User: How can a small helical binder cover a patch of exposed hydrophobic side chains while accommodating the charged and polar groups around it? That is the problem at this site on a tail protein from a viral metagenome.

The target sequence is: MMIKGLGLSETKDYISEYDKGVEKTTWKIGVLDSDIFDLVGGNVLNRLSAMTEVVRFGLKGFANFKDNSGNEITFHTTNRIIGAVTYKIVADSIMKVIPPEIKYELANEIIKLSQLSEQEIKN

The starting 63-residue minibinder is: SLEEILRKYGDPEKAAMMFIFANDDKLTQADIERAAQAMLEWERDPSARPTFEEVLREILAAH

Computed backbone of the complex, before any changes:
């Protein structure tokens, strides 16, 4: 297999299985930094504790996401400093409005992207 | 709702994740660990008390 994966700046478009509309919401997801990806390893307790952070770090944007009134929701981030690194993470105001079912799908997809990229590098 | 999630999926790990995602603006790390432990105990012994659902309701009631 060719040693290729998504770069840290690259994104993939994801459409939820729950989205049956004509104008679909496109979620932009990326690969987790290896230090962040290590948070989801280990036992189930670590995984459950880290899943919200998977979304915060791995969701990079979206298009056509609307609130209950039909108004477009604009993606935005805040900064989180961990050690010497500044990460742009999803703002709390955005996290609050994403349906839990969608956050679940996004987290799993982000983990899959991160695992595939890591495996391709090691191979 | 929790009852809808448990009924719909029947998967305790997924139910725990959905609970966490639905409440991620108010749950502390201790709350998440308590929910996770309750999920594991329920998988090991579904007759255990308090039940998984009871623990989740207690966590929410504290908020």
């Amino acid at each position: 297999m060719m040693i290729k994966g998504l770069g840290l700046s690259e994104t993939k478009d994801y459409i939820s299985e729950y989205d049956k509309g004509v104008e679909k919401t496109t979620w932009k997801i990326g690969v987790l930094d290896s230090d962040i990806f290590d948070l989801v390893g280990g036992n189930v307790l670590n995984r459950l504790s880290a899943m919200t952070e998977v979304v915060r770090f791995g969701l990079k944007g979206f298009a056509n996401f609307k609130d209950n009134s039909g108004n477009e929701i604009t993606f935005h981030t805040t900064n989180r400093i961990i050690g010497a690194v500044t990460y742009k993470i999803v703002a709390d105001s955005i996290m609050k409005v994403i349906p839990p079912e969608i956050k679940y799908e996004l987290a799993n997809e982000i983990i899959k992207l991160s695992q595939l990229s890591e495996q391709e590098i090691k191979n | 709702s929790l009852e809808e999630i448990l009924r719909k999926y029947g998967d305790p790990e997924k139910a725990a994740m959905m609970f966490i995602f639905a409440n991620d603006d108010k749950l502390t790390q201790a709350d998440i660990e308590r929910a996770a432990q309750a999920m594991l105990e329920w998988e090991r012994d579904p007759s255990a008390r308090p039940t998984f659902e009871e623990v989740l309701r207690e966590i929410l009631a504290a908020h």

Expert: The site is mostly helical. The target's V44, L45, L48, M51, V55, P100 and Y104 offer nonpolar surface, while its R47, S49, E101 and K103 offer polar partners. The binder meets them mainly with its second and third helices. All structures and binding effects here are computed from modelled interfaces, not measured. Each trial is compared with the parent, the best design up to that point.

User: In the third helix, the binder's Q29 hydrogen-bonds to the target's S49. What does Q29->M do?

Expert: Predicted affinity falls, and the variant has no reliable placement on the target. Methionine cannot reproduce the amide's hydrogen bonding, which may be the cost.

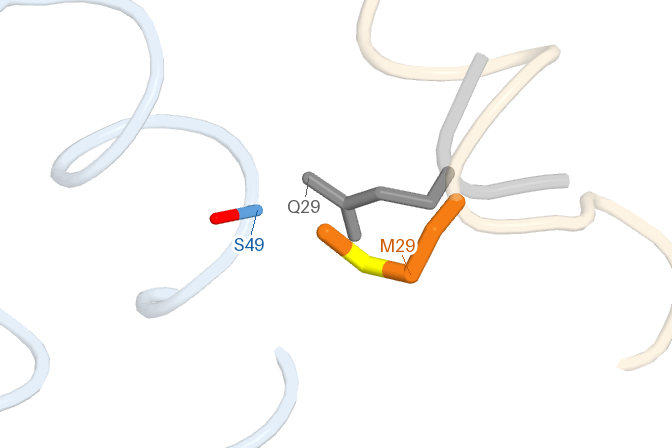
Q29->M beside the target's S49, with the old side chain in gray, the new one in orange and target residues in blue. Only one of the repeated predictions is pictured each time, with dashes for its possible hydrogen bonds; the text follows the consensus of the predictions, so the two can differ.

User: What about E13->D + I20->L + E33->D? The binder's E13 lies against the target's V44 and forms a salt bridge with R47. Its I20 rests on the target's L48, and its E33 grazes L45 and S49.

Expert: This is a poorer predicted binder, with an uncertain binding mode. The shorter aspartate might struggle to reach the target's R47, but the three effects cannot be separated.

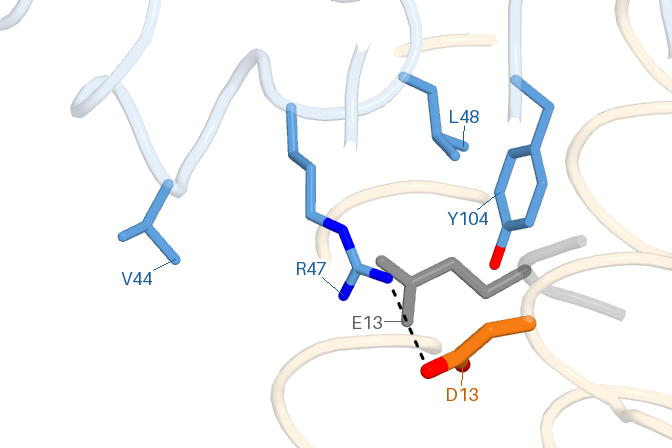
E13->D with the target's V44, R47, L48 and Y104.

User: The binder's K14 lies against the target's Y104. How does K14->M fare?

Expert: The replacement is predicted to be deleterious, and the complex cannot be modelled with confidence. Methionine keeps a long flexible chain but lacks the charge, so lysine may offer more than nonpolar contact with the ring.

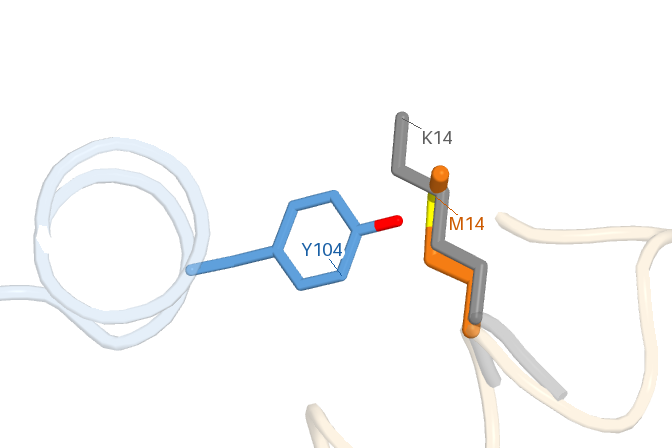
K14->M beside the target's Y104.

User: In the second helix, the binder's M17 touches the target's R47, L48, M51 and Y104. What happens with M17->P?

Expert: Predicted binding is reduced, and no dependable arrangement emerges. Proline has no backbone NH for helical hydrogen bonding, so it probably distorts the main binding helix.

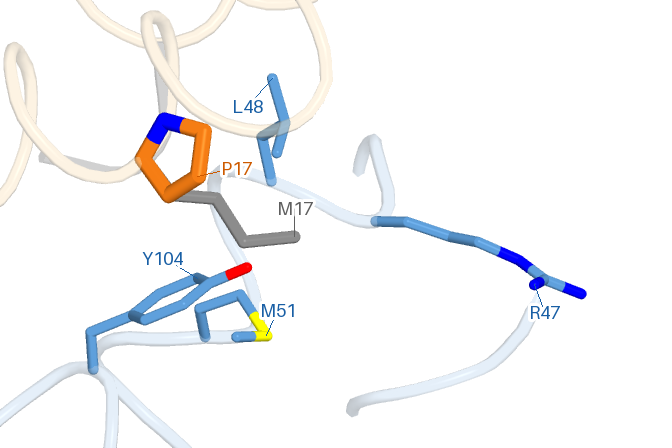
M17->P among the target's R47, L48, M51 and Y104.

User: And D25->L + M39->V? The binder's loop residue D25 touches the target's K96, while its M39 only brushes the target's V44 and L48.

Expert: The pair is predicted to be harmful, leaving the binder's position unresolved. Leucine removes a negative charge near a lysine, and valine favors helices less than methionine does. Either could matter.

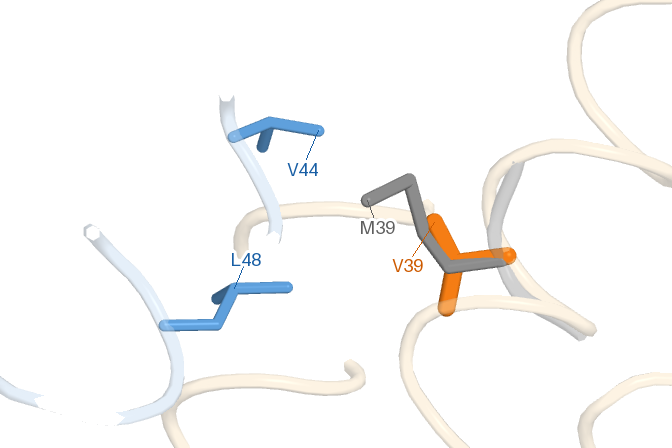
M39->V near the target's V44 and L48, with the variant overlaid on the parent's pose.

User: What if the binder keeps that charge beside the target's K96, with D25->E alone?

Expert: Predicted affinity drops, again without a trustworthy model of the complex. Charge alone seems insufficient. Aspartate's shorter reach may suit this loop, though the contacts do not establish that.

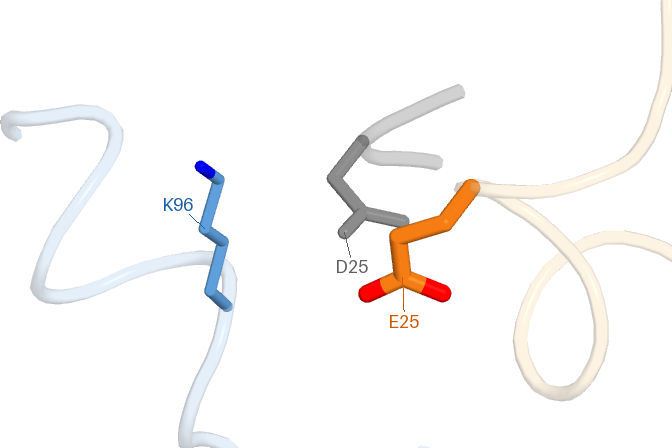
D25->E beside the target's K96.

User: Consider K14->L + F21->N + E33->D. The binder's K14 meets the target's Y104, and its E33 skims L45 and S49. Its F21 nestles among the target's M51, V55, P100, K103 and Y104, with a backbone hydrogen bond to K103.

Expert: The result is a poorer predicted binder that cannot be placed reliably. Putting a small polar amide in a largely hydrophobic pocket is a plausible cause, although the other replacements may contribute.

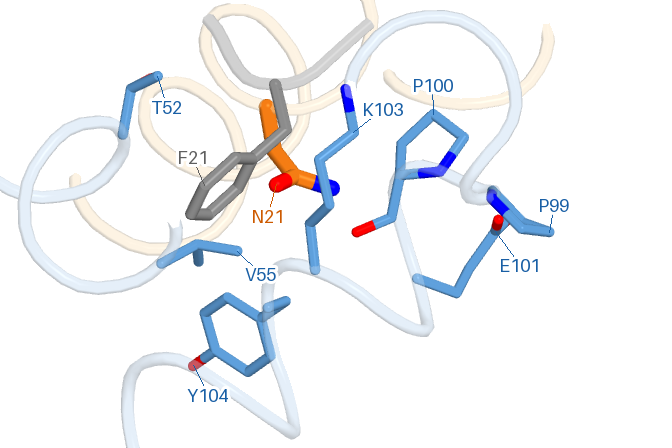
F21->N, overlaid on the parent's pose, near target residues including V55, P100, K103 and Y104.

User: What comes of A16->V + M17->S? The binder's A16 touches the target's L48, and its M17 spans R47, L48, M51 and Y104.

Expert: Predicted binding is improved, and this design becomes the parent. The binder's V16 stays on the target's L48, while its S17 retains only the contact with Y104. Valine may cover the leucine more fully, and serine may let the helix settle without proline's backbone disruption. Neither can be credited separately, but a long side chain at position 17 appears dispensable in this combination.

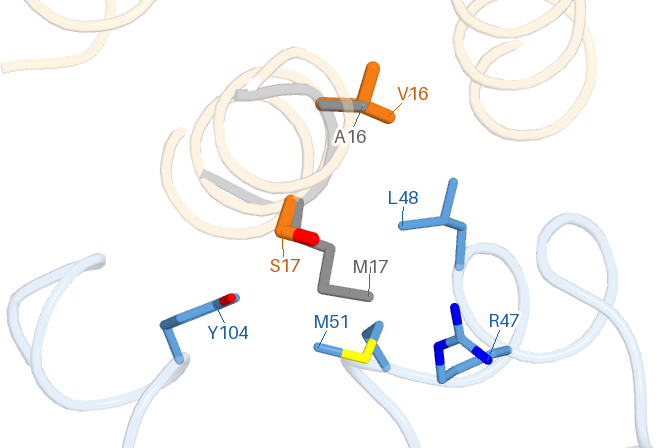
A16->V + M17->S with the target's R47, L48, M51 and Y104.

User: The binder's neighboring M18 contacts the target's P100, E101 and Y104. What is the effect of M18->L?

Expert: Predicted affinity rises, so the replacement is carried forward. The binder's L18 keeps the target's E101 and Y104 but gives up P100. Leucine is less flexible and suits a helix, so it may present a hydrophobic surface to the tyrosine with less loss of freedom.

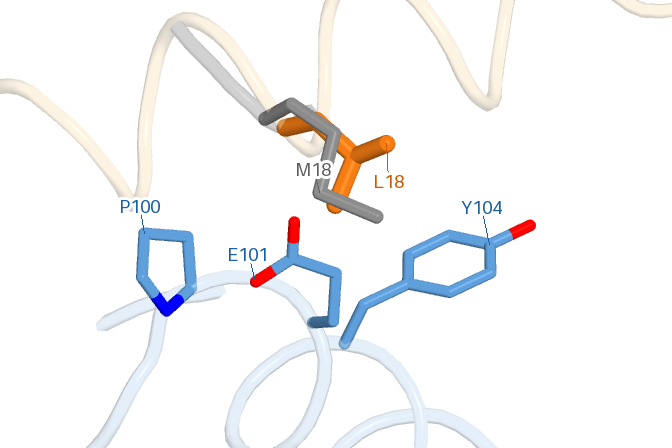
M18->L beside the target's P100, E101 and Y104.

User: In the fourth helix, the binder's T51 has no persistent contact with the target. What does T51->E do?

Expert: It is predicted to be beneficial and joins the parent. The glutamate makes no lasting target contact either. Elsewhere, the binder's S17 and I20 now reach the target's M51, and its I32 reaches L48. An indirect effect on the fold is possible, but the contacts do not show how it would arise.

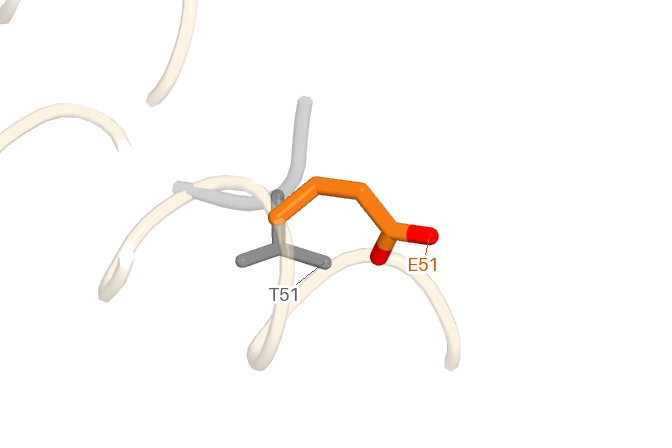
T51->E on the binder, with no target residue close enough to draw.

User: How about Y9->H + A36->G + E41->R? The binder's loop residue Y9 lightly touches the target's Y18 and E101, and its A36 now just skims the target's L45 and L48. Its E41 makes no regular contact.

Expert: Together they give a better predicted binder, which becomes the parent. The binder's H9 and R41 have no consistent target contacts, and its G36 remains marginal. Its L40 gains contact with the target's L45, while its E33 loses it. Removing the methyl group at position 36 might let the third helix shift, but no replacement is isolated.

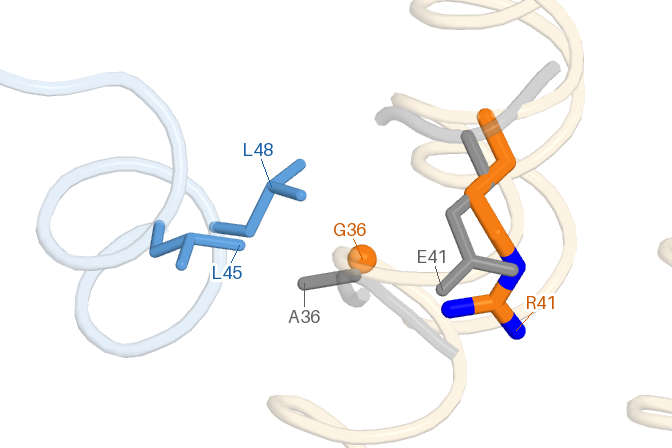
A36->G + E41->R, with the target's L45 and L48.

User: Take I20->F + E33->D + L40->F. The binder's I20 sits on the target's L48 and M51, its E33 is at the fringe of L45, and its L40 covers V44 and L45.

Expert: Predicted affinity falls sharply, and no convincing complex is found. The aromatic rings may crowd surfaces that fit aliphatic side chains, though the aspartate cannot be excluded as a cause.

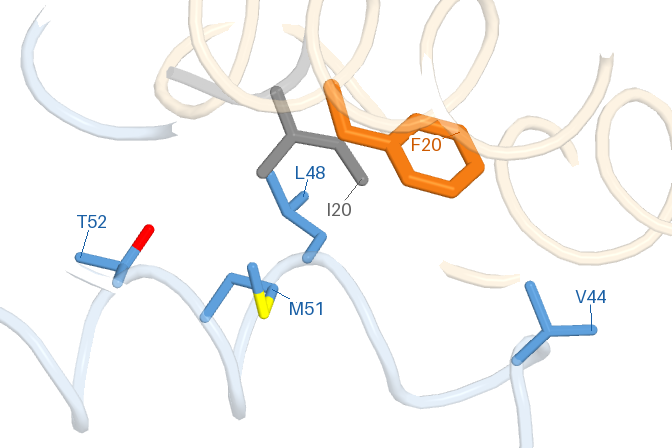
I20->F among the target's V44, L48, M51 and T52.

User: What about K14->R + F21->H? The binder's K14 still touches the target's Y104. Its F21 is surrounded by the target's M51, V55, P100, K103, Y104 and A107.

Expert: The combination is predicted to be strongly deleterious, with no well-defined binding mode. Arginine preserves the charge but changes its shape, while histidine is smaller and more polar than phenylalanine. As with asparagine, the pocket may disfavor polarity, but both trials also replace the binder's K14.

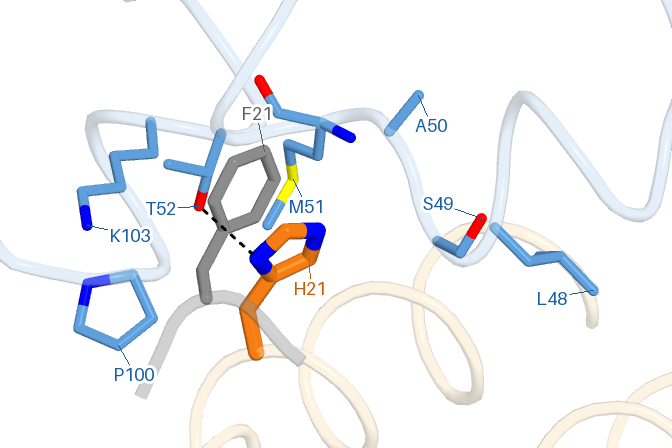
F21->H near target residues including L48, M51, T52, P100 and K103.

User: What does I20->L do by itself, given that the binder's isoleucine touches the target's L48 and M51?

Expert: Predicted binding is greatly reduced. The binder's L20 keeps the target's L48 but loses M51. Its S17 also loses M51, and its M39 loses contact with the target's V44. Leucine and isoleucine are isomers, so the branching pattern probably matters to how the helix seats. A need for that particular shape would also fit the phenylalanine variant.

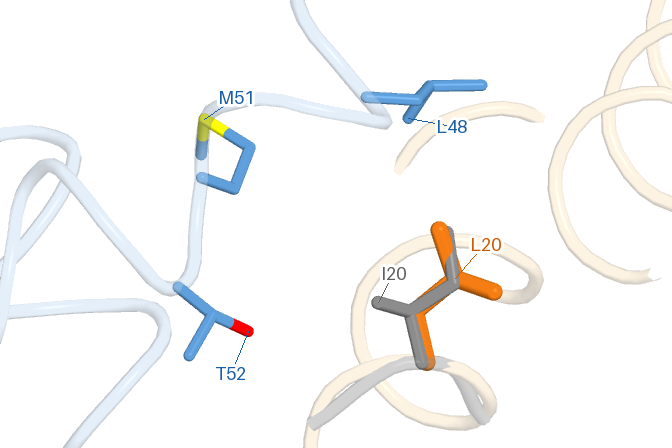
I20->L beside the target's L48, M51 and T52.

User: The binder's E54, in the fourth helix, does not steadily touch the target. What happens with E54->R?

Expert: It is predicted to be neutral, and the parent keeps glutamate. Arginine also stays out of the interface, which probably explains why reversing the charge matters so little.

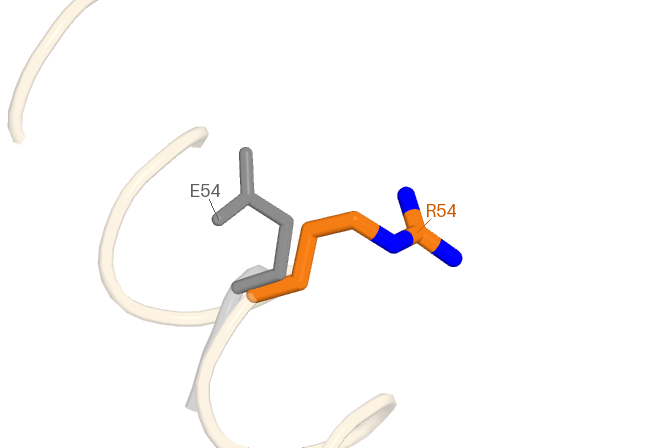
E54->R on the binder, with no target residue near enough to show.

User: The binder's I32 rests against the target's L48. How does I32->W fare?

Expert: This is a much poorer predicted binder, whose position on the target is uncertain. The broad, rigid indole is probably too bulky for the space isoleucine occupies.

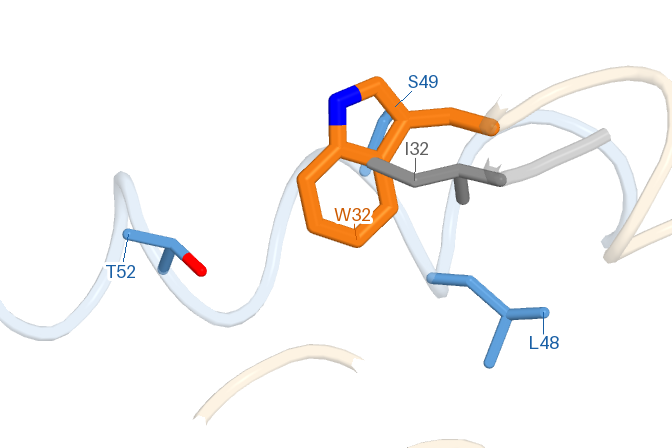
I32->W near the target's L48, S49 and T52.

User: Which design is best overall?

Expert: It is the parent carrying Y9->H + A16->V + M17->S + M18->L + A36->G + E41->R + T51->E. It is a far better predicted binder than the starting design, and its interface is modelled with confidence.

Its sequence is: SLEEILRKHGDPEKAVSLFIFANDDKLTQADIERAGQAMLRWERDPSARPEFEEVLREILAAH

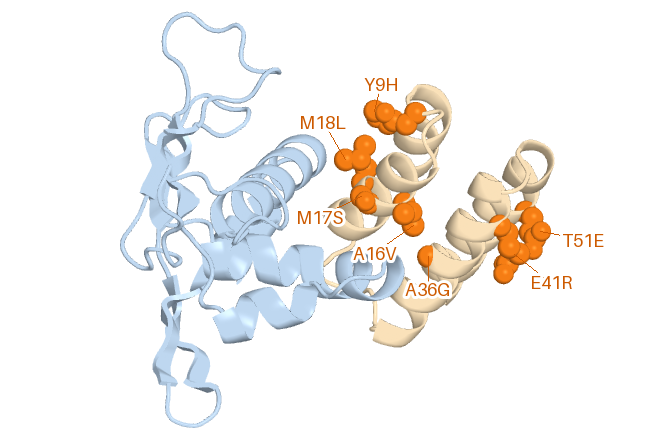
The final complex, with the target in pale blue, the binder in pale orange and side chains that differ from the start as orange spheres.

User: What does this target want from a binder?

Expert: The predictions favor a closely fitted hydrophobic face on the second helix. The binder's F21 fills the pocket around the target's M51, V55, P100 and Y104, its I20 covers L48 and M51, and its L18 meets E101 and Y104. Valine at binder position 16 is favored together with a small serine at 17. From the third helix, the binder's aliphatic I32 covers the target's L48, while its M39 and L40 lie at the V44 end.

Around that core, the predictions favor keeping the binder's Q29 for its hydrogen bond to the target's S49, its K14 against Y104, and aspartate at position 25. The binder's E13 and D24 form salt bridges with the target's R47 and K103, respectively, though neither is tested alone.

The predictions argue against proline at binder position 17, leucine at 20 and tryptophan at 32. Polar residues at 21 and aromatic rings at 20 and 40 also look unfavorable, but that evidence comes only from combined replacements. Side-chain shape appears to count for more here than added hydrophobic bulk.